# Mutating a minibinder against an ASCH domain-containing protein

The target is an ASCH domain-containing protein from Methylobacteriaceae.

Target sequence: MVAYSFKARFAAPIVDRIKPHTLRNRRKRHARPGETLQLYTGMRTRHCRLIGTATCDRLQAISIDFTSSEPIWLCEVRHPEPSVFHEFGVSVPVTAPEAFAISDGFESLEDMARFWRDEHDVSEWDGILIGWDVTTLVLPEPREVAA

Starting binder sequence: NKKEEYMKELVELFEEYIEDADEKHVKIFEKILEKESEKEVEDFFELVKDSDQETFAVFMYLFFEDYVQKIKDPEKAEILLDLVDEELEELEAQ

Modelled complex:
């Protein structure tokens, strides 16, 4: 089981099964295909809550350069041991970068580029894509009981 | 003392995974853990002992948030909540 935290803006795309992945820096450990993910939001509001759970179905190395005509590239990754990330096969460009940005929870590729510039002060970035099977997404029961 | 062993392990994880934690933060965390029962400390350690960095930070956030809501010394827990919140923001990339 691996948990990931999200800014509030990404909660609805996750719930709506539009967003099937997250982008993170390389770390000692990420989720592997088959592991359960717990997806959280609400930290800055002091009301942390579970968005839902899903099954990890892929790991990819991602390269982003918003100044390039082919801004997003993916390569398959195996993560057999802590701190070990093995890329295999070839790096391939995402053929529809606008659709990728929308699936990642943005309004457009320009919105995504603005986010990276504003939040991370970069126009290019390399990291890990952790993806999940949206059909396995389980939402907690609504907290509508006002009683 | 088993509680002391659990506390020591939790402090080691905290220092490993929360990059901006300094001696002041560690002392606050130790004081919070001292106020918890042995069972609560044990249960928390068992929850996080095999966690990765972001998973640990999420569960630390939940632990401090619950602590603030229950009682005790909310000012100290708020300091650690702010620290862990900053860590999570860095980890969230997007």
């Amino acid at each position: 089981m691996v948990a990931y935290s999200f800014k509030a803006r990404f909660a609805a795309p996750i719930v709506d099964r539009i967003k099937p992945h997250t982008l993170r820096n390389r770390r000692k450990r990420h989720a592997r295909p088959g592991e359960t993910l717990q997806l959280y939001t609400g930290m800055r509001t002091r009301h942390c809550r579970l968005i839902g759970t899903a099954t990890c179905d892929r790991l990819q190395a991602i390269s982003i350069d918003f100044t390039s005509s082919e801004p997003i590239w993916l390569c398959e990754v195996r993560h057999p041991e802590p701190s070990v990330f093995h890329e295999f096969g070839v790096s391939v460009p995402v053929t529809a970068p606008e659709a990728f940005a929308i699936s990642d929870g943005f309004e457009s590729l320009e919105d995504m580029a603005r986010f990276w510039r504003d939040e991370h002060d970069v126009s290019e970035w390399d990291g890990i894509l952790i993806g999940w099977d949206v059909t396995t997404l389980v939402l907690p029961e609504p907290r509508e009981v006002a009683a | 003392n088993k509680k002391e062993e659990y506390m020591k392990e939790l402090v080691e994880l905290f220092e490993e995974y929360i990059e901006d934690a300094d001696e002041k933060h560690v002392k606050i965390f130790e004081k919070i853990l001292e106020k918890e029962s042995e069972k609560e400390v044990e249960d928390f350690f068992e929850l996080v002992k095999d966690s990765d960095q972001e998973t640990f930070a999420v569960f630390m956030y939940l632990f401090f948030e619950d602590y603030v809501q229950k009682i005790k010394d909310p000012e100290k827990a708020e300091i650690l909540l702010d620290l862990v919140d900053e860590e999570l923001e860095e980890l969230e990339a997007q």

All structures and binding outcomes here are computed predictions, not measurements.

## Trial 1: Glu54Phe and Glu78Lys

The binder's Glu54, in helix 4, forms salt bridges with target Arg24 and Arg27 and hydrogen-bonds to the Ser5 backbone. Glu78, in helix 5, pairs with target Arg46.

The variant underperforms the starting design by a wide margin in silico and is dropped. It has no reliable docked position. Both mutations remove negative charge facing arginines, a plausible cause, though their shares cannot be separated.

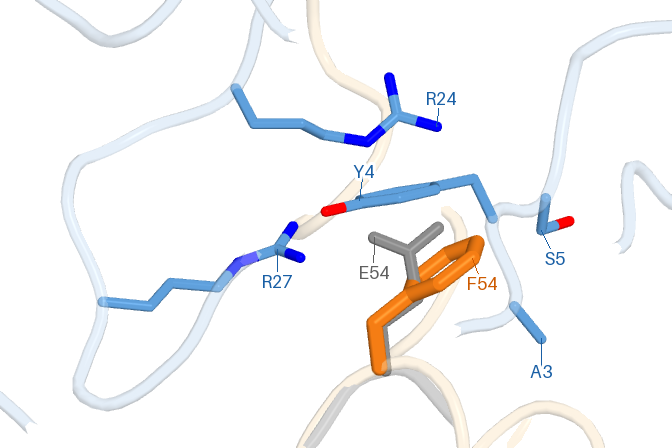
Glu54Phe overlaid on the starting pose near target Ser5, Arg24 and Arg27, with the old side chain gray, the new one orange and target residues blue. These views use one predicted model apiece and draw its polar contacts as dashes; only those that persist from model to model count as bonds in the text.

## Trial 2: Val58Ile and Ala93Leu

Val58, in binder helix 4, rests against target Ala3, Tyr40 and Met43. Ala93, in the binder's C-terminal tail, touches target Arg24 and hydrogen-bonds through its backbone to His120.

Predicted binding is improved, and the variant becomes the current lead. Ile58 extends its reach to target Tyr4 and Ser5, while Leu93 adds packing against Asn25, His120 and Trp125. Binder Gln94 also gains hydrogen bonds to the Lys7 and Leu23 backbones. Either larger hydrophobic side chain may help by filling spare room.

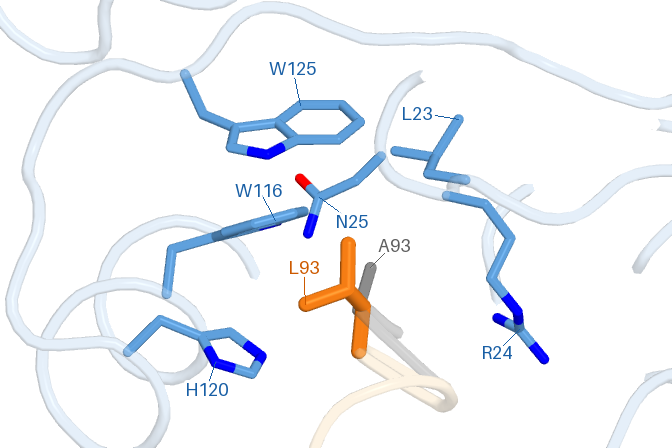
Ala93Leu beside target Arg24, Asn25, His120 and Trp125.

## Trial 3: Tyr61Val and Asp85Ala

In helix 4, Tyr61 lies against target Met43 and Cys48 and hydrogen-bonds to Arg46. In helix 5, Asp85 forms a salt bridge with target Arg44.

This pair outperforms the current lead in silico and is carried forward. Val61 keeps only the Met43 contact, and Ala85 merely grazes that residue. The contacts do not explain the gain, but the lost polar interactions appear dispensable.

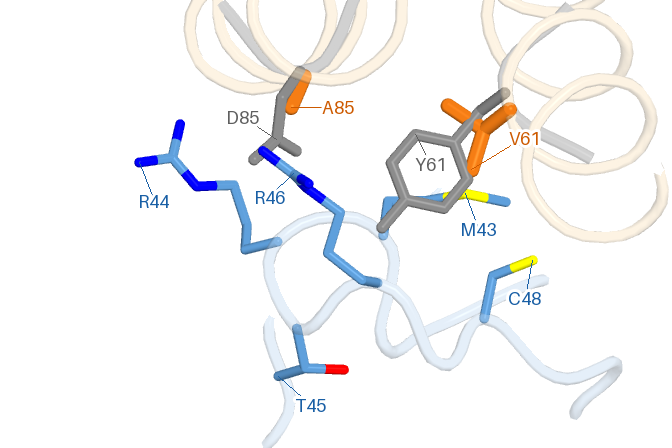
Tyr61Val and Asp85Ala near target Met43, Arg44, Arg46 and Cys48.

## Trial 4: Ile58Leu and Leu81Met

The binder's Ile58 sits on target Ala3, Tyr4, Ser5, Tyr40 and Met43. Leu81, in helix 5, leans on target Arg46.

Predicted affinity is lower, so neither mutation is kept. Leu58 loses Met43, and Met81 makes no lasting contact. Isoleucine branches closer to the backbone than leucine and may fit this patch better, although the mutation at 81 could also contribute.

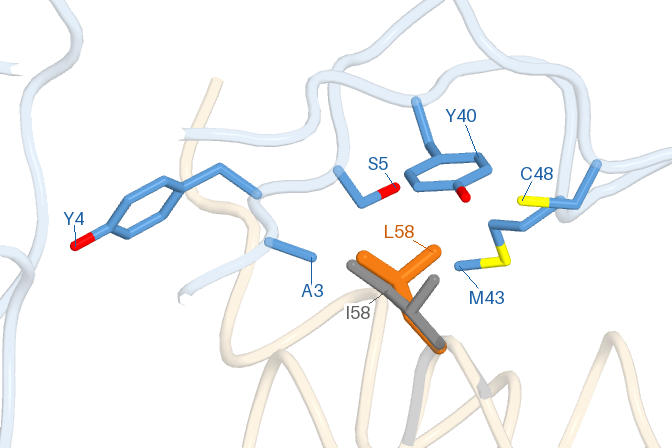
Ile58Leu among target Ala3, Tyr4, Ser5, Tyr40 and Met43.

## Trial 5: Glu65Asp and Leu81Ile

Glu65, in helix 4, hydrogen-bonds to the backbone of target His47 and Cys48. Both it and binder Leu81 touch target Arg46.

Predicted binding is essentially unchanged, and the current lead stays. The shorter Asp65 only touches Cys48, Ile81 loses steady contact, and binder Ala85 now meets Arg44. Packing on Arg46 seems to matter little, which makes Leu58 the likelier cause of the previous decline.

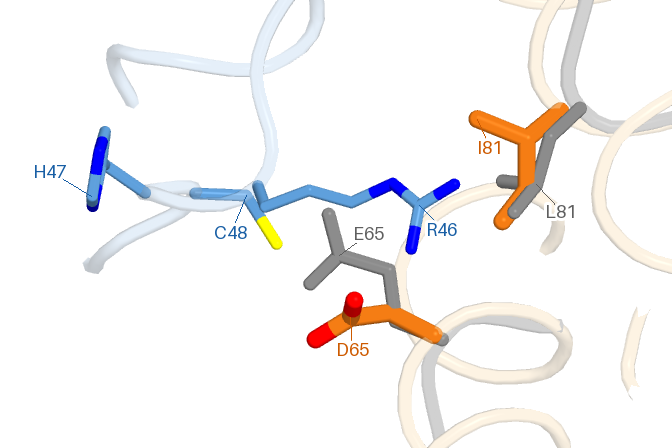
Glu65Asp and Leu81Ile near target Arg46, His47 and Cys48.

## Trial 6: Phe59His and Leu91Asp

Phe59, in helix 4, contacts target Met1. Leu91, at the end of helix 5, lies along target Arg27 and hydrogen-bonds through its backbone to Arg24 and Arg27.

Predicted binding is sharply reduced, and the pair is discarded. His59 only brushes Gln38 and Tyr40. Asp91 retains just the backbone bond to Arg27 and forms no salt bridge, while binder Glu89 stops packing on Arg44. Losing nonpolar contact at either mutated site may be responsible.

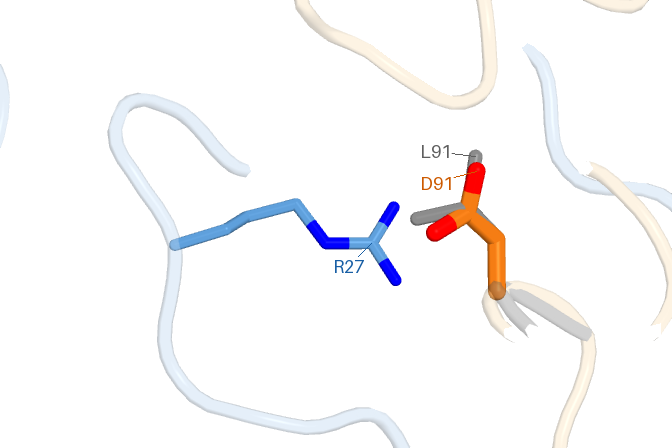
Leu91Asp next to target Arg27.

## Trial 7: Asp82Glu and Leu88Tyr

Both sites are in binder helix 5, where Asp82 forms a salt bridge with target Arg46 and Leu88 nestles against Met43.

In silico, the variant heavily underperforms the current lead and is set aside. Glu82 loses the salt bridge. Tyr88 keeps Met43 and adds hydrogen bonds to Ser5, but binder Leu91 no longer packs on Arg27. The bulky ring may displace the end of the helix, or the lost charge pair may matter. New hydrogen bonds do not guarantee a better prediction.

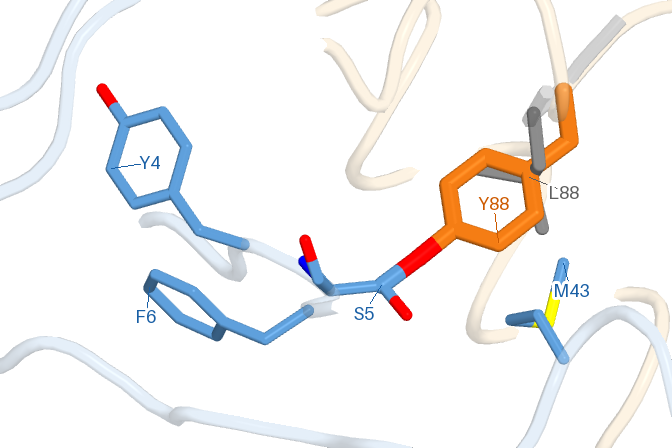
Leu88Tyr near target Tyr4, Ser5, Phe6 and Met43.

## Trial 8: Glu54Thr and Gln94Phe

Binder Glu54 pairs with target Arg24 and Arg27. Gln94, the binder's last residue, touches target Phe10 and Leu23, hydrogen-bonds to Lys19, Thr22 and Asp104, and also bonds to the Lys7 and Leu23 backbones.

Predicted affinity is far lower, with no dependable binding arrangement, and the current lead stands. Threonine is short and uncharged, and a phenylalanine side chain cannot replace glutamine's hydrogen bonds. Either loss could account for the result.

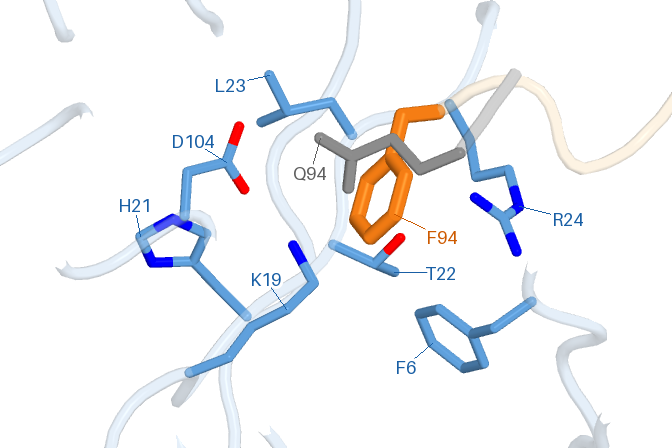
Gln94Phe overlaid on the current lead's pose, near target Lys19, Thr22, Leu23 and Asp104.

## Trial 9: Ile58Tyr and Gln94Trp

The binder's Ile58 fills the patch between target Ala3, Tyr40 and Met43, while Gln94 bonds with Lys19, Thr22 and Asp104.

The variant underperforms badly in silico and is not retained. Its placement on the target is uncertain. A large ring may crowd either site, and tryptophan lacks the amide that both donates and accepts hydrogen bonds.

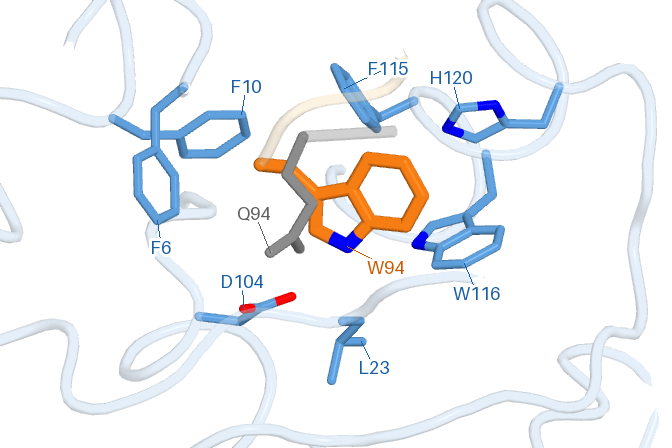
Gln94Trp with target Phe10, Leu23, Asp104, Phe115 and Trp116.

## Trial 10: Glu36Phe and Leu81Lys

Glu36, in a binder loop, has no stable contact with the target. Leu81 rests on target Arg46.

Predicted affinity is higher, making this variant the current lead. Phe36 also stays off the target, while Lys81 hydrogen-bonds to the Thr45 backbone. Binder Glu16, Leu62 and Glu65 lose contacts with Lys28, Cys48 and Arg46, respectively. Lysine's long, flexible chain can present an amine to a backbone carbonyl, which may explain the gain, though an indirect effect of Phe36 is possible.

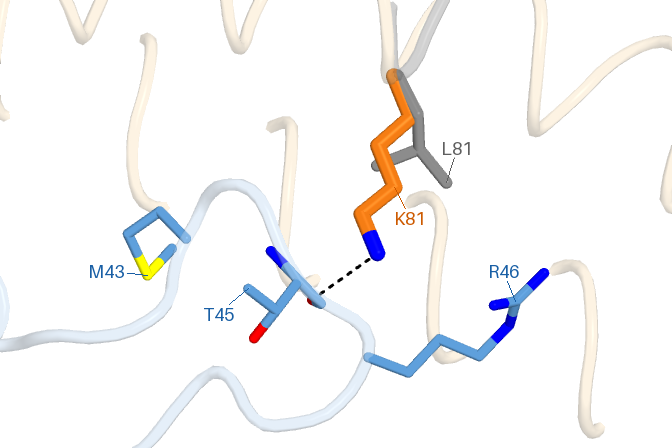
Leu81Lys beside target Met43, Thr45 and Arg46.

## Trial 11: Lys81Ile and Leu93Ala

Binder Lys81 bonds to the backbone of target Thr45, and Leu93 fits against Arg24, Asn25, His120 and Trp125.

Predicted binding is greatly reduced, so both residues stay as they were. Ile81 has no persistent contact, and Ala93 hardly reaches His120. Binder Leu91, Glu92 and Gln94 lose backbone hydrogen bonds to Arg27, Arg24 and Lys7, respectively. This suggests that Leu93 holds the tail in place, although losing the Lys81 bond may add to the cost.

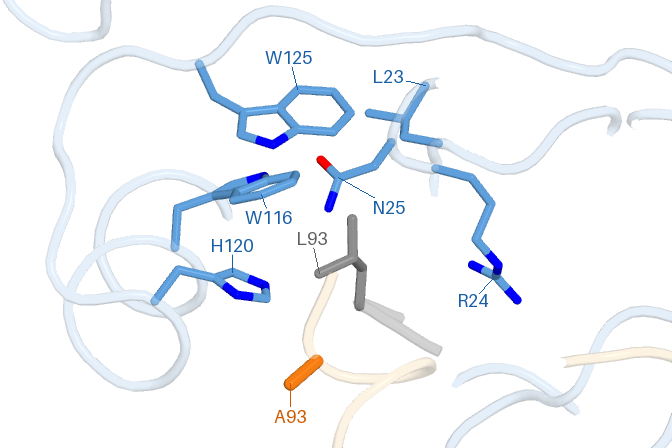
Leu93Ala near target Arg24, Asn25, His120 and Trp125.

## Trial 12: Glu4Gly and Phe45Tyr

Neither Glu4, in binder helix 1, nor Phe45, in helix 3, consistently touches the target.

The variant performs on a par with the current lead in silico and is not adopted. Gly4 and Tyr45 also lie outside the interface, which probably explains the lack of effect.

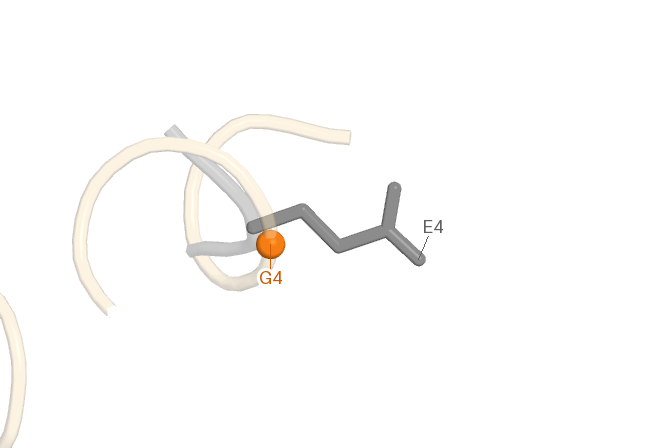
Glu4Gly, with no target residue close enough to be drawn.

## Trial 13: Thr55Ser and Phe59Tyr

In helix 4, Thr55 packs against target Ala3 and hydrogen-bonds to its backbone, while Phe59 touches Met1.

Predicted affinity holds about level, leaving the current lead in place. Ser55 preserves the hydrogen bond without the packing, so the hydroxyl seems more useful than the methyl group. Tyr59 trades Met1 for a hydrogen bond to Gln38. Binder Asp52 loses a salt bridge with Arg27, at no evident net cost.

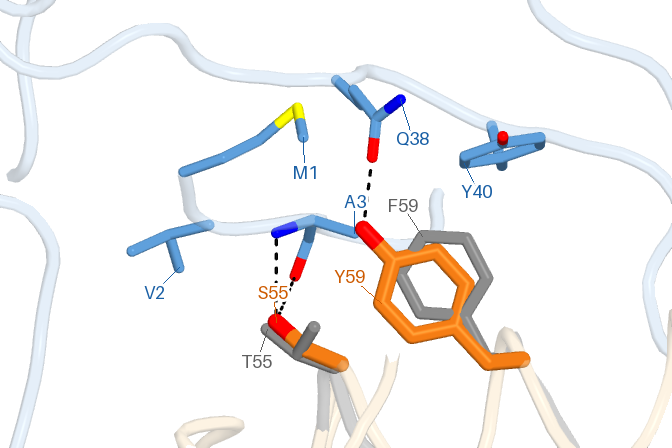
Thr55Ser and Phe59Tyr near target Met1, Ala3, Gln38 and Tyr40.

## Trial 14: Glu54Pro and Leu88Val

Binder Glu54 engages target Tyr4, Ser5, Arg24 and Arg27, and Leu88 contacts Met43.

Predicted binding is severely reduced, and the mutations are dropped. No trustworthy complex emerges. Proline removes the charge and may distort helix 4, while valine may be too short to reach Met43.

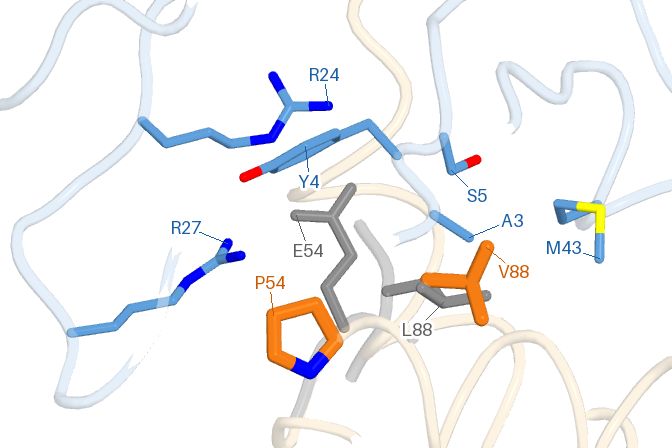
Glu54Pro and Leu88Val overlaid on the current lead's pose, near target Ser5, Arg24, Arg27 and Met43.

## Trial 15: Glu42Lys and Glu90Lys

Glu42, in binder helix 3, and Glu90, in helix 5, make no sustained target contact.

Predicted binding is about the same, and the current lead is retained. Neither lysine engages the target. Charge reversal appears tolerable at positions without a partner, even near an arginine-rich surface.

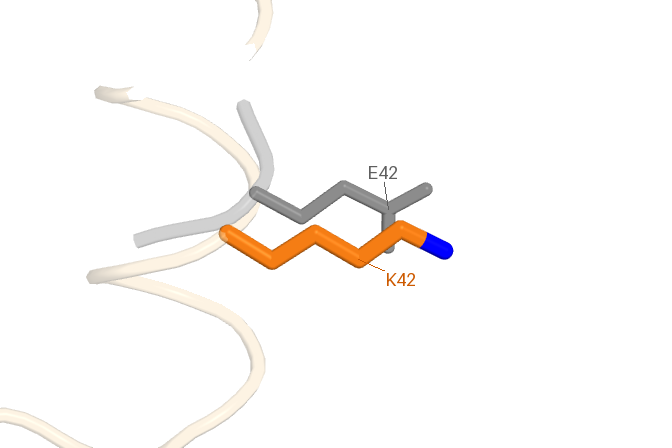
Glu42Lys, with no target residue near enough to show.

## Trial 16: Phe59Tyr and Glu65Asp

Binder Phe59 touches target Met1, while Glu65 now only skims Thr45 and Cys48.

The variant roughly matches the current lead in silico and does not replace it. Tyr59 again hydrogen-bonds to Gln38, and Asp65 makes only faint contact with Cys48. Each mutation has now appeared in two neutral pairs, suggesting that both sites accept conservative changes.

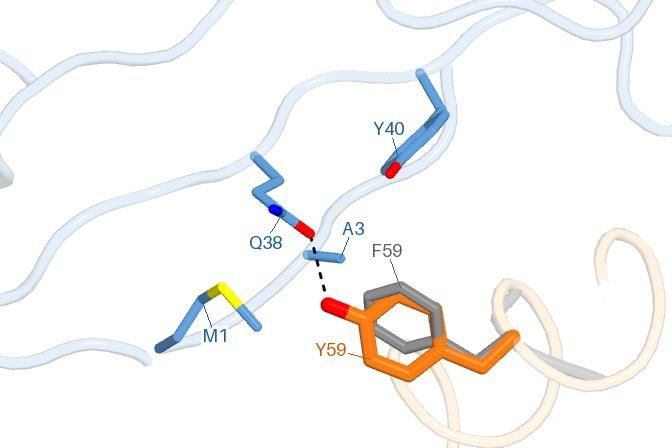
Phe59Tyr beside target Met1, Ala3, Gln38 and Tyr40.

## Trial 17: Glu54Thr and Leu62Met

Binder Glu54 bridges target Arg24 and Arg27. Leu62, farther along helix 4, sits against Tyr40 and Met43.

Predicted affinity is much lower, and the current lead is kept. The variant finds no convincing position on the target. Met62 may contribute, but every variant lacking Glu54 has this outcome, which points to the lost carboxylate even though it is never tested alone.

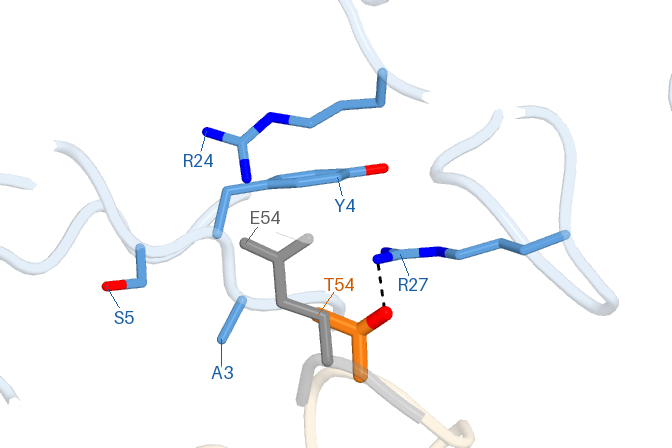
Glu54Thr near target Tyr4, Ser5, Arg24 and Arg27.

## The final design

The best design comes from trial 10 and carries Glu36Phe, Val58Ile, Tyr61Val, Leu81Lys, Asp85Ala and Ala93Leu. It far outperforms the starting design in silico, and its interface is predicted with confidence.

Final binder sequence: NKKEEYMKELVELFEEYIEDADEKHVKIFEKILEKFSEKEVEDFFELVKDSDQETFAIFMVLFFEDYVQKIKDPEKAEILKDLVAEELEELELQ

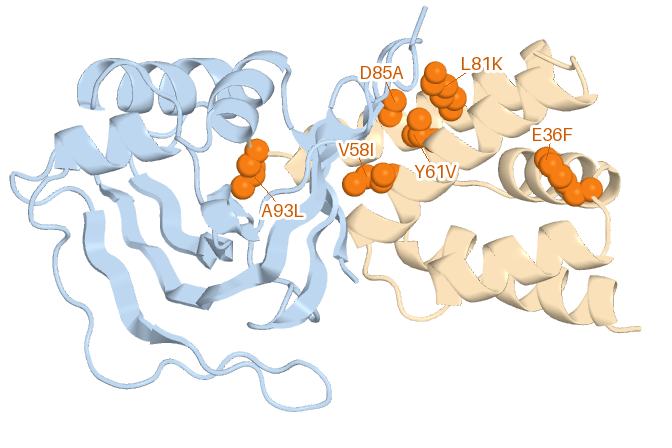
The final complex, with the target pale blue, the binder pale orange and side chains that differ from the start as orange spheres.

## What this target wants from a binder

The predictions favor an interface carried by binder helices 4 and 5 and the tail. Since mutations come in pairs, preferences at single positions are inferences.

The strongest pattern is glutamate at binder position 54, facing target Arg24 and Arg27. Beside it, the predictions favor moderately sized aliphatic residues around target Tyr40 and Met43: Ile58, Val61, Leu62 and Leu88. In the tail, they favor Leu93 against His120 and Trp125, and Gln94 for its hydrogen bonds with Lys19, Thr22 and Asp104. Just before the tail, the best design keeps Leu91 and pairs Glu92 with target Lys7. Lysine appears useful at 81, where it reaches the Thr45 backbone.

There is latitude for threonine or serine at 55, phenylalanine or tyrosine at 59, and either acid at 65. The predictions argue against removing the charge at 54, shrinking Leu93, or placing aromatic rings at 58, 88 or 94. They also caution against pairing histidine at 59 with aspartate at 91: an acid near an arginine does not necessarily make a salt bridge.